Mutating a minibinder against a bacterial monooxygenase

The target is an antibiotic biosynthesis monooxygenase from Hyphomonadaceae, possibly one domain of it: MSPFYLFAEISPKPEHFEEARDAVMSIVQQTRDEPGCERFDLFENEAEHRLYLFEEWRDQADLDAHYEKPYTAEVFSKYENWLLRAPAVSKMQKRA

The starting design is an 86-residue minibinder: NREVIRFLETLLELIENGEPVESIRMYMIMNYQKFRKQPIPESVYELFRRFLGSPMGNPDADPNEPIDIADLRRRTRALLEELRNA

This is the structural model for those sequences.
Amino acid sequence: MSPFYLFAEISPKPEHFEEARDAVMSIVQQTRDEPGCERFDLFENEAEHRLYLFEEWRDQADLDAHYEKPYTAEVFSKYENWLLRAPAVSKMQKRA
Amino acid sequence: NREVIRFLETLLELIENGEPVESIRMYMIMNYQKFRKQPIPESVYELFRRFLGSPMGNPDADPNEPIDIADLRRRTRALLEELRNA
């Protein structure tokens, strides 16, 4: 199976930016320890109130298992009212 | 059914805006995690089972199979109409 990459853009409401950042920060290490997680890097643009994730997963089943983790579900629950819009997630293949 | 209707409306919006398939998939998973803890119509569970693979406990699903977005759109519209008329 070829690994794949995700680029995710998270757009918190400005008044919830720090809370949204802290929530995903709280699961970074646990996510990196999951089977099939090869990369889980969080980036921010504080001035624009944007968070970005660059992820690498072994296959879809491992990513789906990540989505089912209780700690991931907790972040999704918190985000329900904190975001301007649903996260935009693009699946990508590495070309270079 | 108000939360379910809001979910379906937003899902349809993401599809019609041409959002990436993984965005749509993640949105469905987010909502499945919320709804599995409360009673919702069986037809809504069937939507999740049909389009989300093994994370939803569907042993017949292939997690690498792409979501048929056209079919998802059709079924979401039909379900939304059904629930609004109930």
């Amino acid at each position: 199976m070829s690994p794949f990459y995700l680029f995710a853009e998270i757009s918190p409401k400005p008044e919830h930016f720090e809370e949204a950042r802290d929530a995903v920060m709280s699961i970074v290490q646990q996510t990196r320890d999951e089977p099939g997680c090869e990369r889980f890097d969080l980036f921010e643009n504080e001035a624009e109130h944007r968070l970005y994730l660059f992820e690498e997963w072994r296959d879809q089943a491992d990513l789906d298992a990540h989505y089912e983790k209780p700690y991931t579900a907790e972040v999704f629950s918190k985000y329900e009212n904190w975001l301007l819009r649903a996260p935009a997630v693009s699946k990508m293949q590495k070309r270079a | 059914n108000r939360e379910v209707i809001r979910f379906l409306e937003t899902l349809l919006e993401l599809i019609e805006n041409g959002e990436p398939v993984e965005s749509i998939r993640m949105y469905m998973i987010m909502n499945y995690q919320k709804f599995r803890k409360q009673p919702i119509p069986e037809s809504v569970y069937e939507l999740f089972r049909r389009f989300l693979g093994s994370p939803m406990g569907n042993p017949d699903a292939d997690p690498n199979e792409p979501i048929d977005i056209a079919d998802l759109r059709r079924r979401t519209r039909a379900l939304l109409e059904e629930l609004r008329n109930a």

The target's site includes a helical stretch from Gln60 to Glu80, a loop carrying Ala86 and Pro87, and strand residues such as Leu6, Val89 and Lys91. It mixes hydrophobic side chains with acidic ones. The binder lays its second helix across this surface, with further contacts from its first helix and loops.

Every structure and outcome here is a computer prediction, with no experiment behind it. Each design mutates the incumbent, the best binder so far, and is compared with it.

The first design, Pro55Ala, ranks better. In a binder loop, proline touches the target's Asp64 and Glu68, while alanine keeps only Asp64. Meanwhile the binder's Ser54 gains a hydrogen bond to Asp64, and its Pro63 meets the target's Gln60. Removing proline's rigid ring may let the loop settle more comfortably. Ala55 is carried forward.

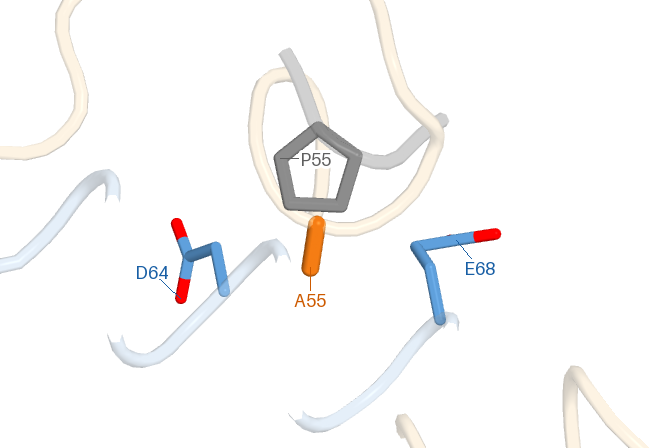
Pro55Ala beside the target's Asp64 and Glu68, with the old side chain in gray, the new in orange and target residues in blue. The close-ups each come from a single predicted structure, whose polar contacts are dashed; a bond that most other predictions lack is treated as absent in the text.

Phe7Ala with Glu22Asp leaves the ranking essentially unchanged. Position 7, in the first helix, has no lasting hold on the target either way. In the second helix, the shorter Asp22 keeps the target's Val89 and Lys91 but no longer reaches Leu6, while the binder's Gln33 picks up the target's Phe76. The trade looks even, and the incumbent stays.

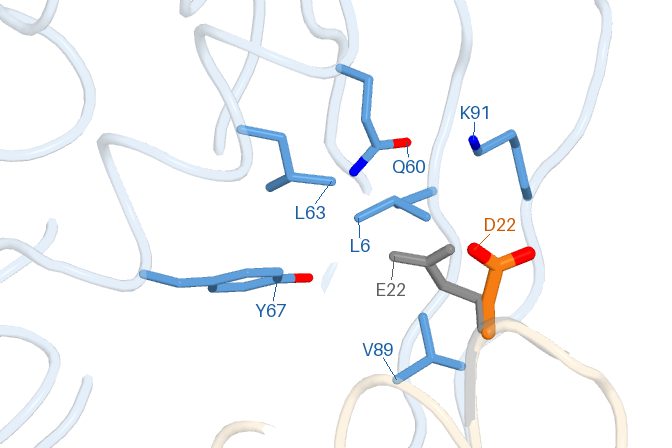
Glu22Asp among the target's Leu6, Gln60, Leu63, Tyr67, Val89 and Lys91.

Met26Thr with Pro59Asn is predicted to strengthen binding. Met26 reaches from the second helix to the target's Tyr67, Phe76 and Val89, and threonine retains only Val89. Yet the binder's Met30 gains the target's Tyr79 and Glu80, and its Gln33 gains Phe76, so a smaller residue may let the helix sit closer. Loop position 59 makes no consistent contact before or after, though it could still affect the loop's shape. The credit cannot be divided, and both mutations are kept.

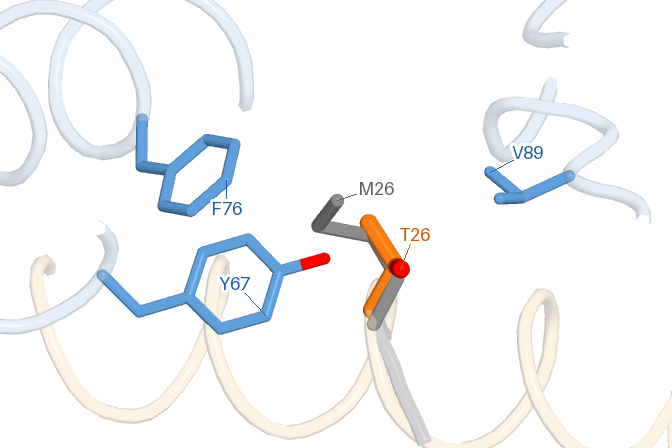
Met26Thr with the target's Tyr67, Phe76 and Val89.

Asn58His ranks worse. This loop asparagine only grazes the target's Glu68, and histidine finds no regular partner. The binder's Ser23 gains a hydrogen bond between its backbone and that of the target's Val89, but its Ile29 loses the target's Phe76, and its Met30 loses Tyr79 and Glu80. The contacts do not reveal how a loop mutation disturbs the helix. Asn58 stays.

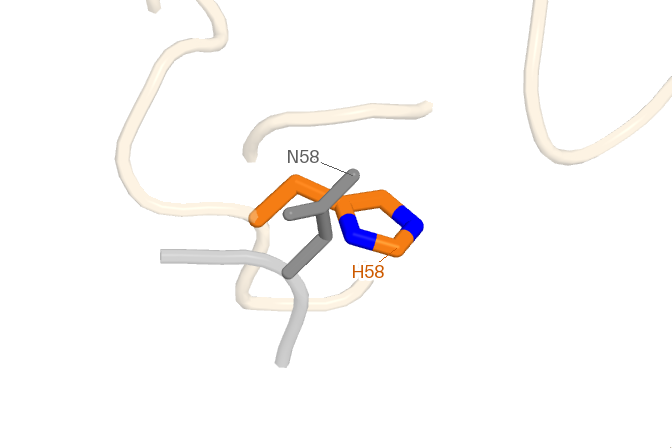
Asn58His, with no target residue near enough to draw.

With Arg25Lys, the ranking improves. Both residues form a salt bridge from the second helix to the target's Asp64. The gains lie along that helix: Thr26 now touches the target's Pro87, Met30 its Leu83 and Gln33 its Ser77. Lysine's smaller head may supply the charge while letting the neighbors fit better. This becomes the incumbent.

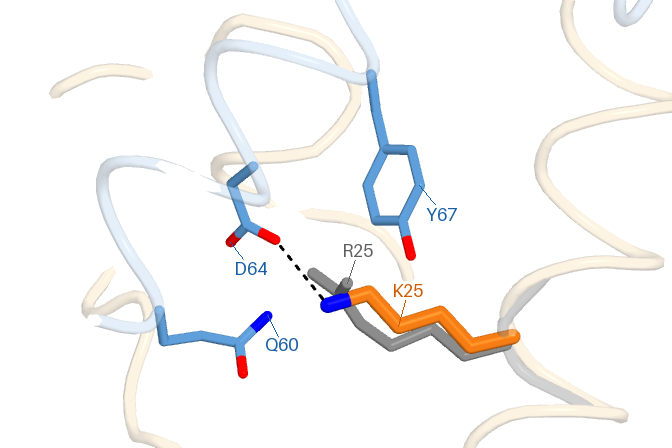
Arg25Lys near the target's Gln60, Asp64 and Tyr67.

Glu22Gly with Lys37Ala ranks far worse. In the incumbent, Glu22 rests against the target's Val89 and Lys91, while Lys37 forms a salt bridge with its Glu74 and a hydrogen bond with its Ser77. The mutant has no reliably predicted placement on the target. Stripping side chains from both ends of the second helix plausibly unmoors it, and glycine also tends to destabilize helices, but either mutation could be responsible. Neither is kept.

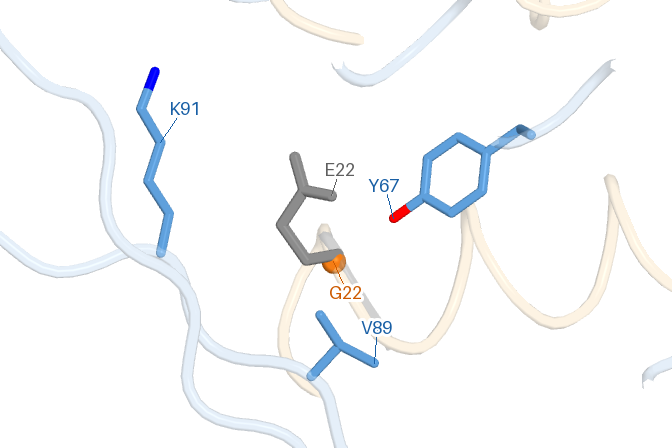
Glu22Gly beside the target's Tyr67, Val89 and Lys91.

Gln33Lys is predicted to weaken binding sharply. Glutamine lies against the target's Ala73, Phe76 and Ser77. Lysine gives up Ser77 but adds a salt bridge to Glu68 and a hydrogen bond to the backbone of Tyr67. Elsewhere, although the binder's Ser23 gains a backbone hydrogen bond, its Leu14 leaves the target's Ala86, its Met30 leaves Glu80 and Leu83, and its Glu3 comes close to the like-charged Glu80. The new salt bridge seems to come at the price of shifting the whole binder, and Gln33 stays.

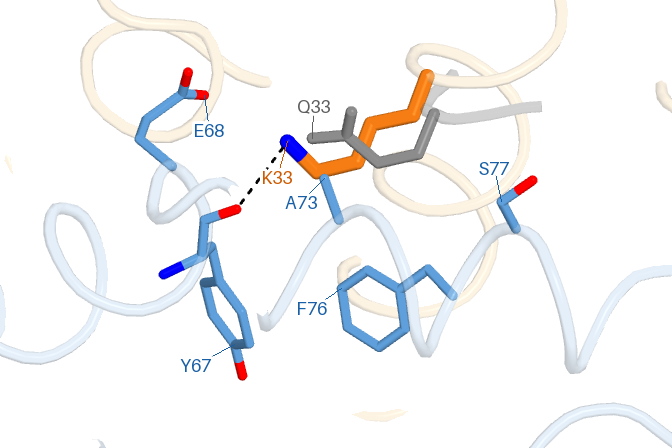
Gln33Lys among the target's Tyr67, Glu68, Ala73, Phe76 and Ser77.

Ser23Ala ranks below the incumbent. Near the start of the second helix, serine hydrogen-bonds to the backbone of the target's Val89, whereas alanine can only lean against that residue. The binder's Thr26 also loses the target's Pro87, though its Ala55 gains Tyr67. An exposed strand backbone offers polar groups to pair with, which probably makes the hydroxyl worth having. Serine is retained.

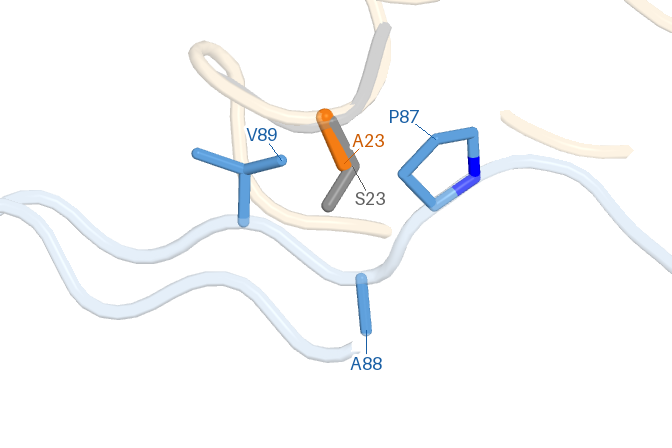
Ser23Ala next to the target's Pro87, Ala88 and Val89.

Leu14Val with Met30Leu falls far down the ranking. In the first helix, the shorter Val14 no longer reaches the target's Ala86. Met30 spreads over the target's Phe76, Tyr79, Glu80, Leu83 and Pro87, and leucine keeps only Glu80. Further along, the binder's Gln33, Lys34 and Lys37 lose contacts with the target's Ser77, Asn81 and Glu74, respectively. Branched leucine may be unable to follow a surface that suits flexible methionine, though its effect cannot be separated from that of Val14. Both are dropped.

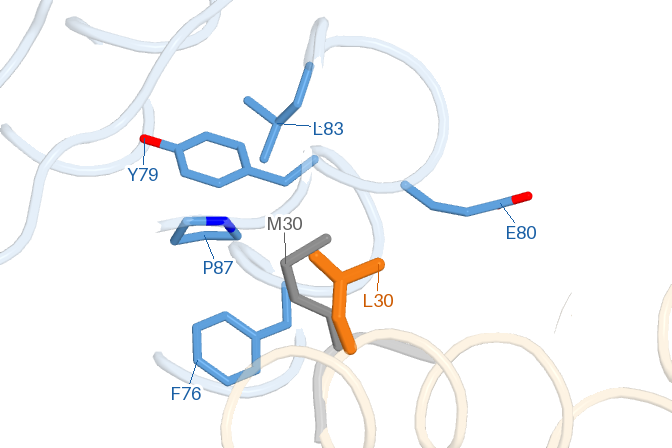
Met30Leu with the target's Phe76, Tyr79, Glu80, Leu83 and Pro87.

Lys25Val with Gln33Met also ranks much worse. Valine cannot make Lys25's salt bridge to the target's Asp64, and methionine removes the polar amide that sits by its Ala73, Phe76 and Ser77. The prediction settles on no dependable arrangement, so there are no new contacts to inspect. The lost charge is a reasonable suspect, but this pair cannot establish that. The incumbent holds.

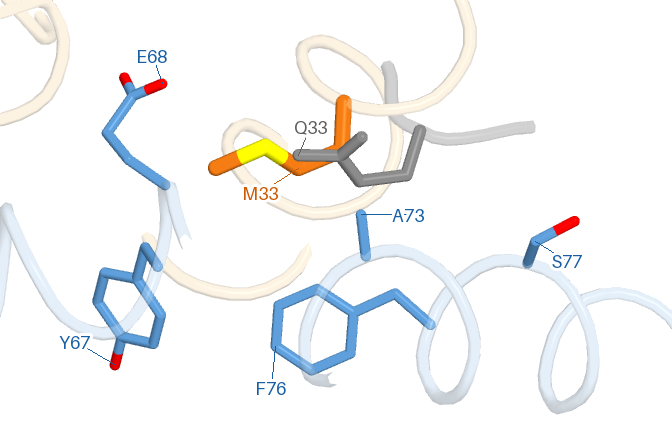
Gln33Met near the target's Tyr67, Glu68, Ala73, Phe76 and Ser77.

For Pro63Phe, predicted binding is much weaker. The loop proline sits against the target's Gln60 and Ala61, while phenylalanine merely brushes Gln60 and Asp64. The larger ring apparently finds no pocket, and the loop may also miss proline's stiffness. Pro63 remains.

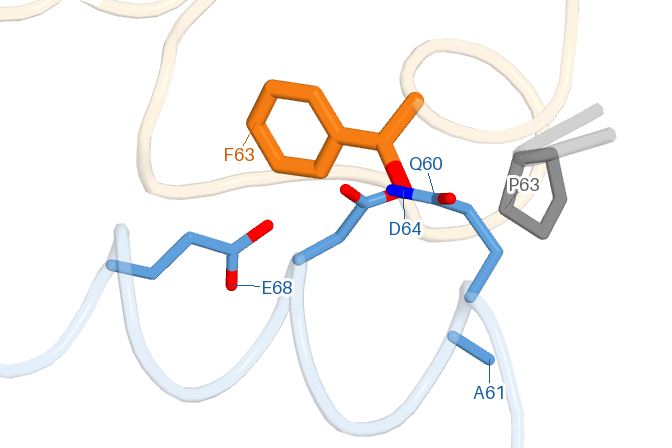
Pro63Phe beside the target's Gln60, Ala61, Asp64 and Glu68.

Ser23Asn with Tyr27Arg ranks far below the incumbent. Both positions are in the second helix, where Ser23 bonds to the backbone of the target's Val89 and Tyr27 touches its Ala86. The mutant cannot be placed with confidence. Asparagine may be too bulky for serine's spot, or arginine may suit the nonpolar Ala86 less than an aromatic ring does. Neither is adopted.

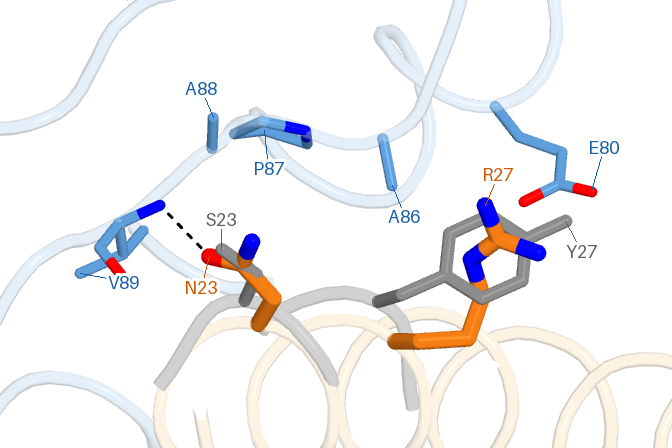
Ser23Asn and Tyr27Arg with the target's Glu80, Ala86, Pro87, Ala88 and Val89.

Ala55Pro with Glu81Asp is predicted to weaken binding greatly. The restored proline touches the target's Asp64, as alanine does, and position 81, in the binder's fourth helix, stays clear of steady contact. However, the binder's Met30 loses the target's Glu80 and Leu83, and its Gln33 loses Ser77. This fits the earlier preference for alanine at 55, although aspartate, a poorer helix former than glutamate, may contribute. Both are discarded.

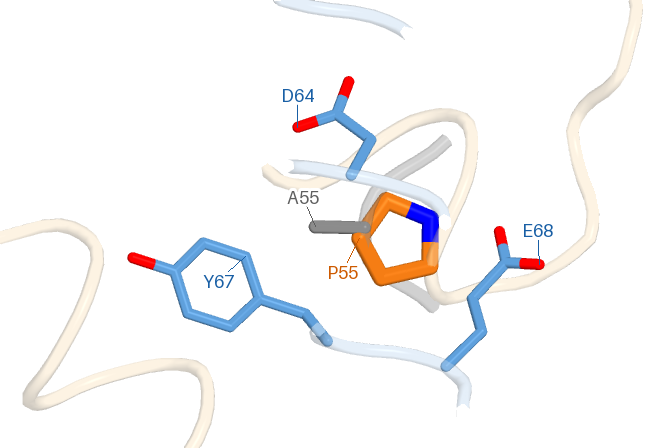
Ala55Pro near the target's Asp64, Tyr67 and Glu68.

Lys25Ser ranks far worse. Short, neutral serine loses the salt bridge to the target's Asp64 and gets nothing in its place. The binder's Gln33 gains a hydrogen bond to the backbone of the target's Tyr67 but leaves Ser77, while its Met30 loses Leu83 and its Lys34 loses a hydrogen bond to Asn81. This lone mutation suggests that a long, positive side chain at 25 helps position the entire helix. Lysine stays.

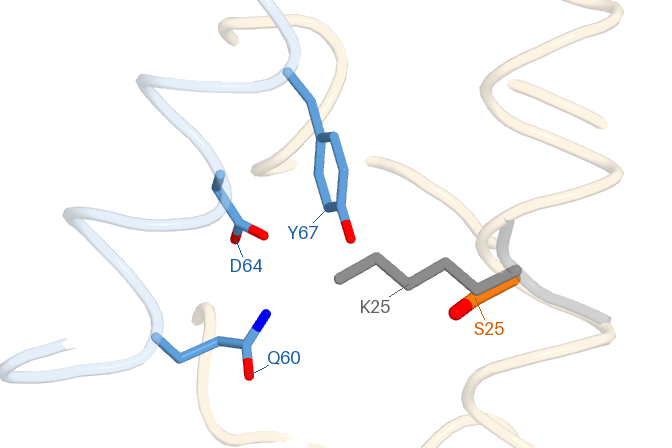
Lys25Ser by the target's Gln60, Asp64 and Tyr67.

Gln33His with Lys34Arg ranks better. Histidine keeps glutamine's contacts with the target's Ala73, Phe76 and Ser77 and adds a hydrogen bond to the backbone of Tyr67. Arg34 gives up lysine's salt bridge to the target's Glu80 and hydrogen bond to Asn81, lying against Ser77 and Glu80 instead. The binder's Tyr27 now touches and hydrogen-bonds to Glu80, though its Met30 loses Leu83. The Tyr67 bond also appears in poorer designs, so the advantage may lie in making it while still holding Ser77. Neither mutation is isolated, and both are carried forward.

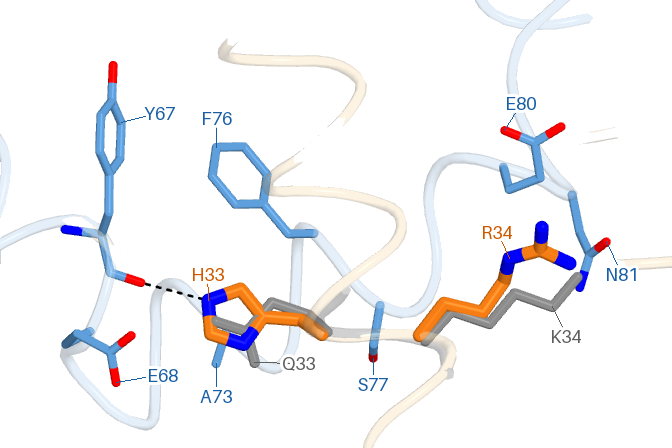
Gln33His and Lys34Arg among the target's Tyr67, Glu68, Ala73, Phe76, Ser77, Glu80 and Asn81.

Tyr32Ile brings a large drop in rank. Tyrosine only skims the target's Glu68, and isoleucine has no stable target contact. The binder's Arg34 gains a salt bridge to the target's Glu80, but its Tyr27 loses Glu80 and its Thr26 loses Pro87. So slight a direct contact hardly explains the result, and the ring may instead help hold the second helix in position. Tyr32 is kept.

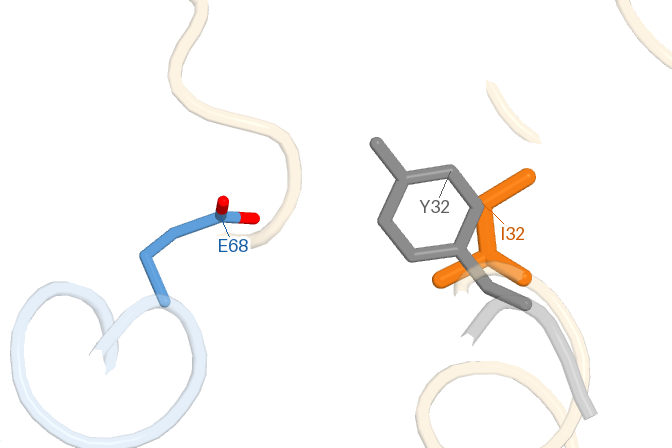
Tyr32Ile and the target's Glu68.

The best design overall carries Arg25Lys, Met26Thr, Gln33His, Lys34Arg, Pro55Ala and Pro59Asn. It ranks far better than the start, and its interface is predicted with confidence.

Its sequence is: NREVIRFLETLLELIENGEPVESIKTYMIMNYHRFRKQPIPESVYELFRRFLGSAMGNNDADPNEPIDIADLRRRTRALLEELRNA

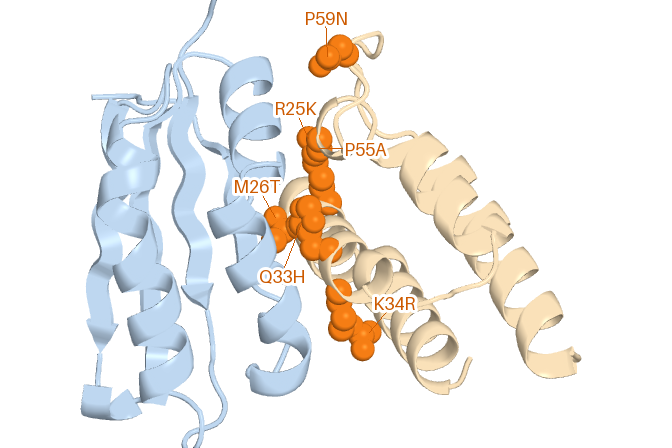
The final complex, with the target in pale blue, the binder in pale orange and side chains that differ from the start as orange spheres.

Against this target, the predictions favor a helix that covers Tyr67, Phe76, Tyr79, Pro87 and Val89. On the binder, that means a compact Thr26, a hydrophobic Ile29 and a long, flexible Met30, with Leu14 and Tyr27 against the target's Ala86. Polar residues secure the edges. Position 23 favors serine for the target's Val89 backbone, and position 25 needs a positive charge for Asp64, preferably lysine. The binder's Arg36 and Lys37 pair with the target's Glu68 and Glu74. His33 with Arg34 is the best combination tried near the target's Ser77, although these two, like Thr26, are tested only alongside another mutation.

In the loops, the predictions favor Ala55, Asn58 and Pro63. They argue against proline at 55, phenylalanine at 63, lysine at 33, short neutral residues at 25, and stripping both 22 and 37. Residues that hardly meet the target, such as the binder's Tyr32, also deserve caution. A new salt bridge or hydrogen bond seems to pay only when the rest of the helix stays seated.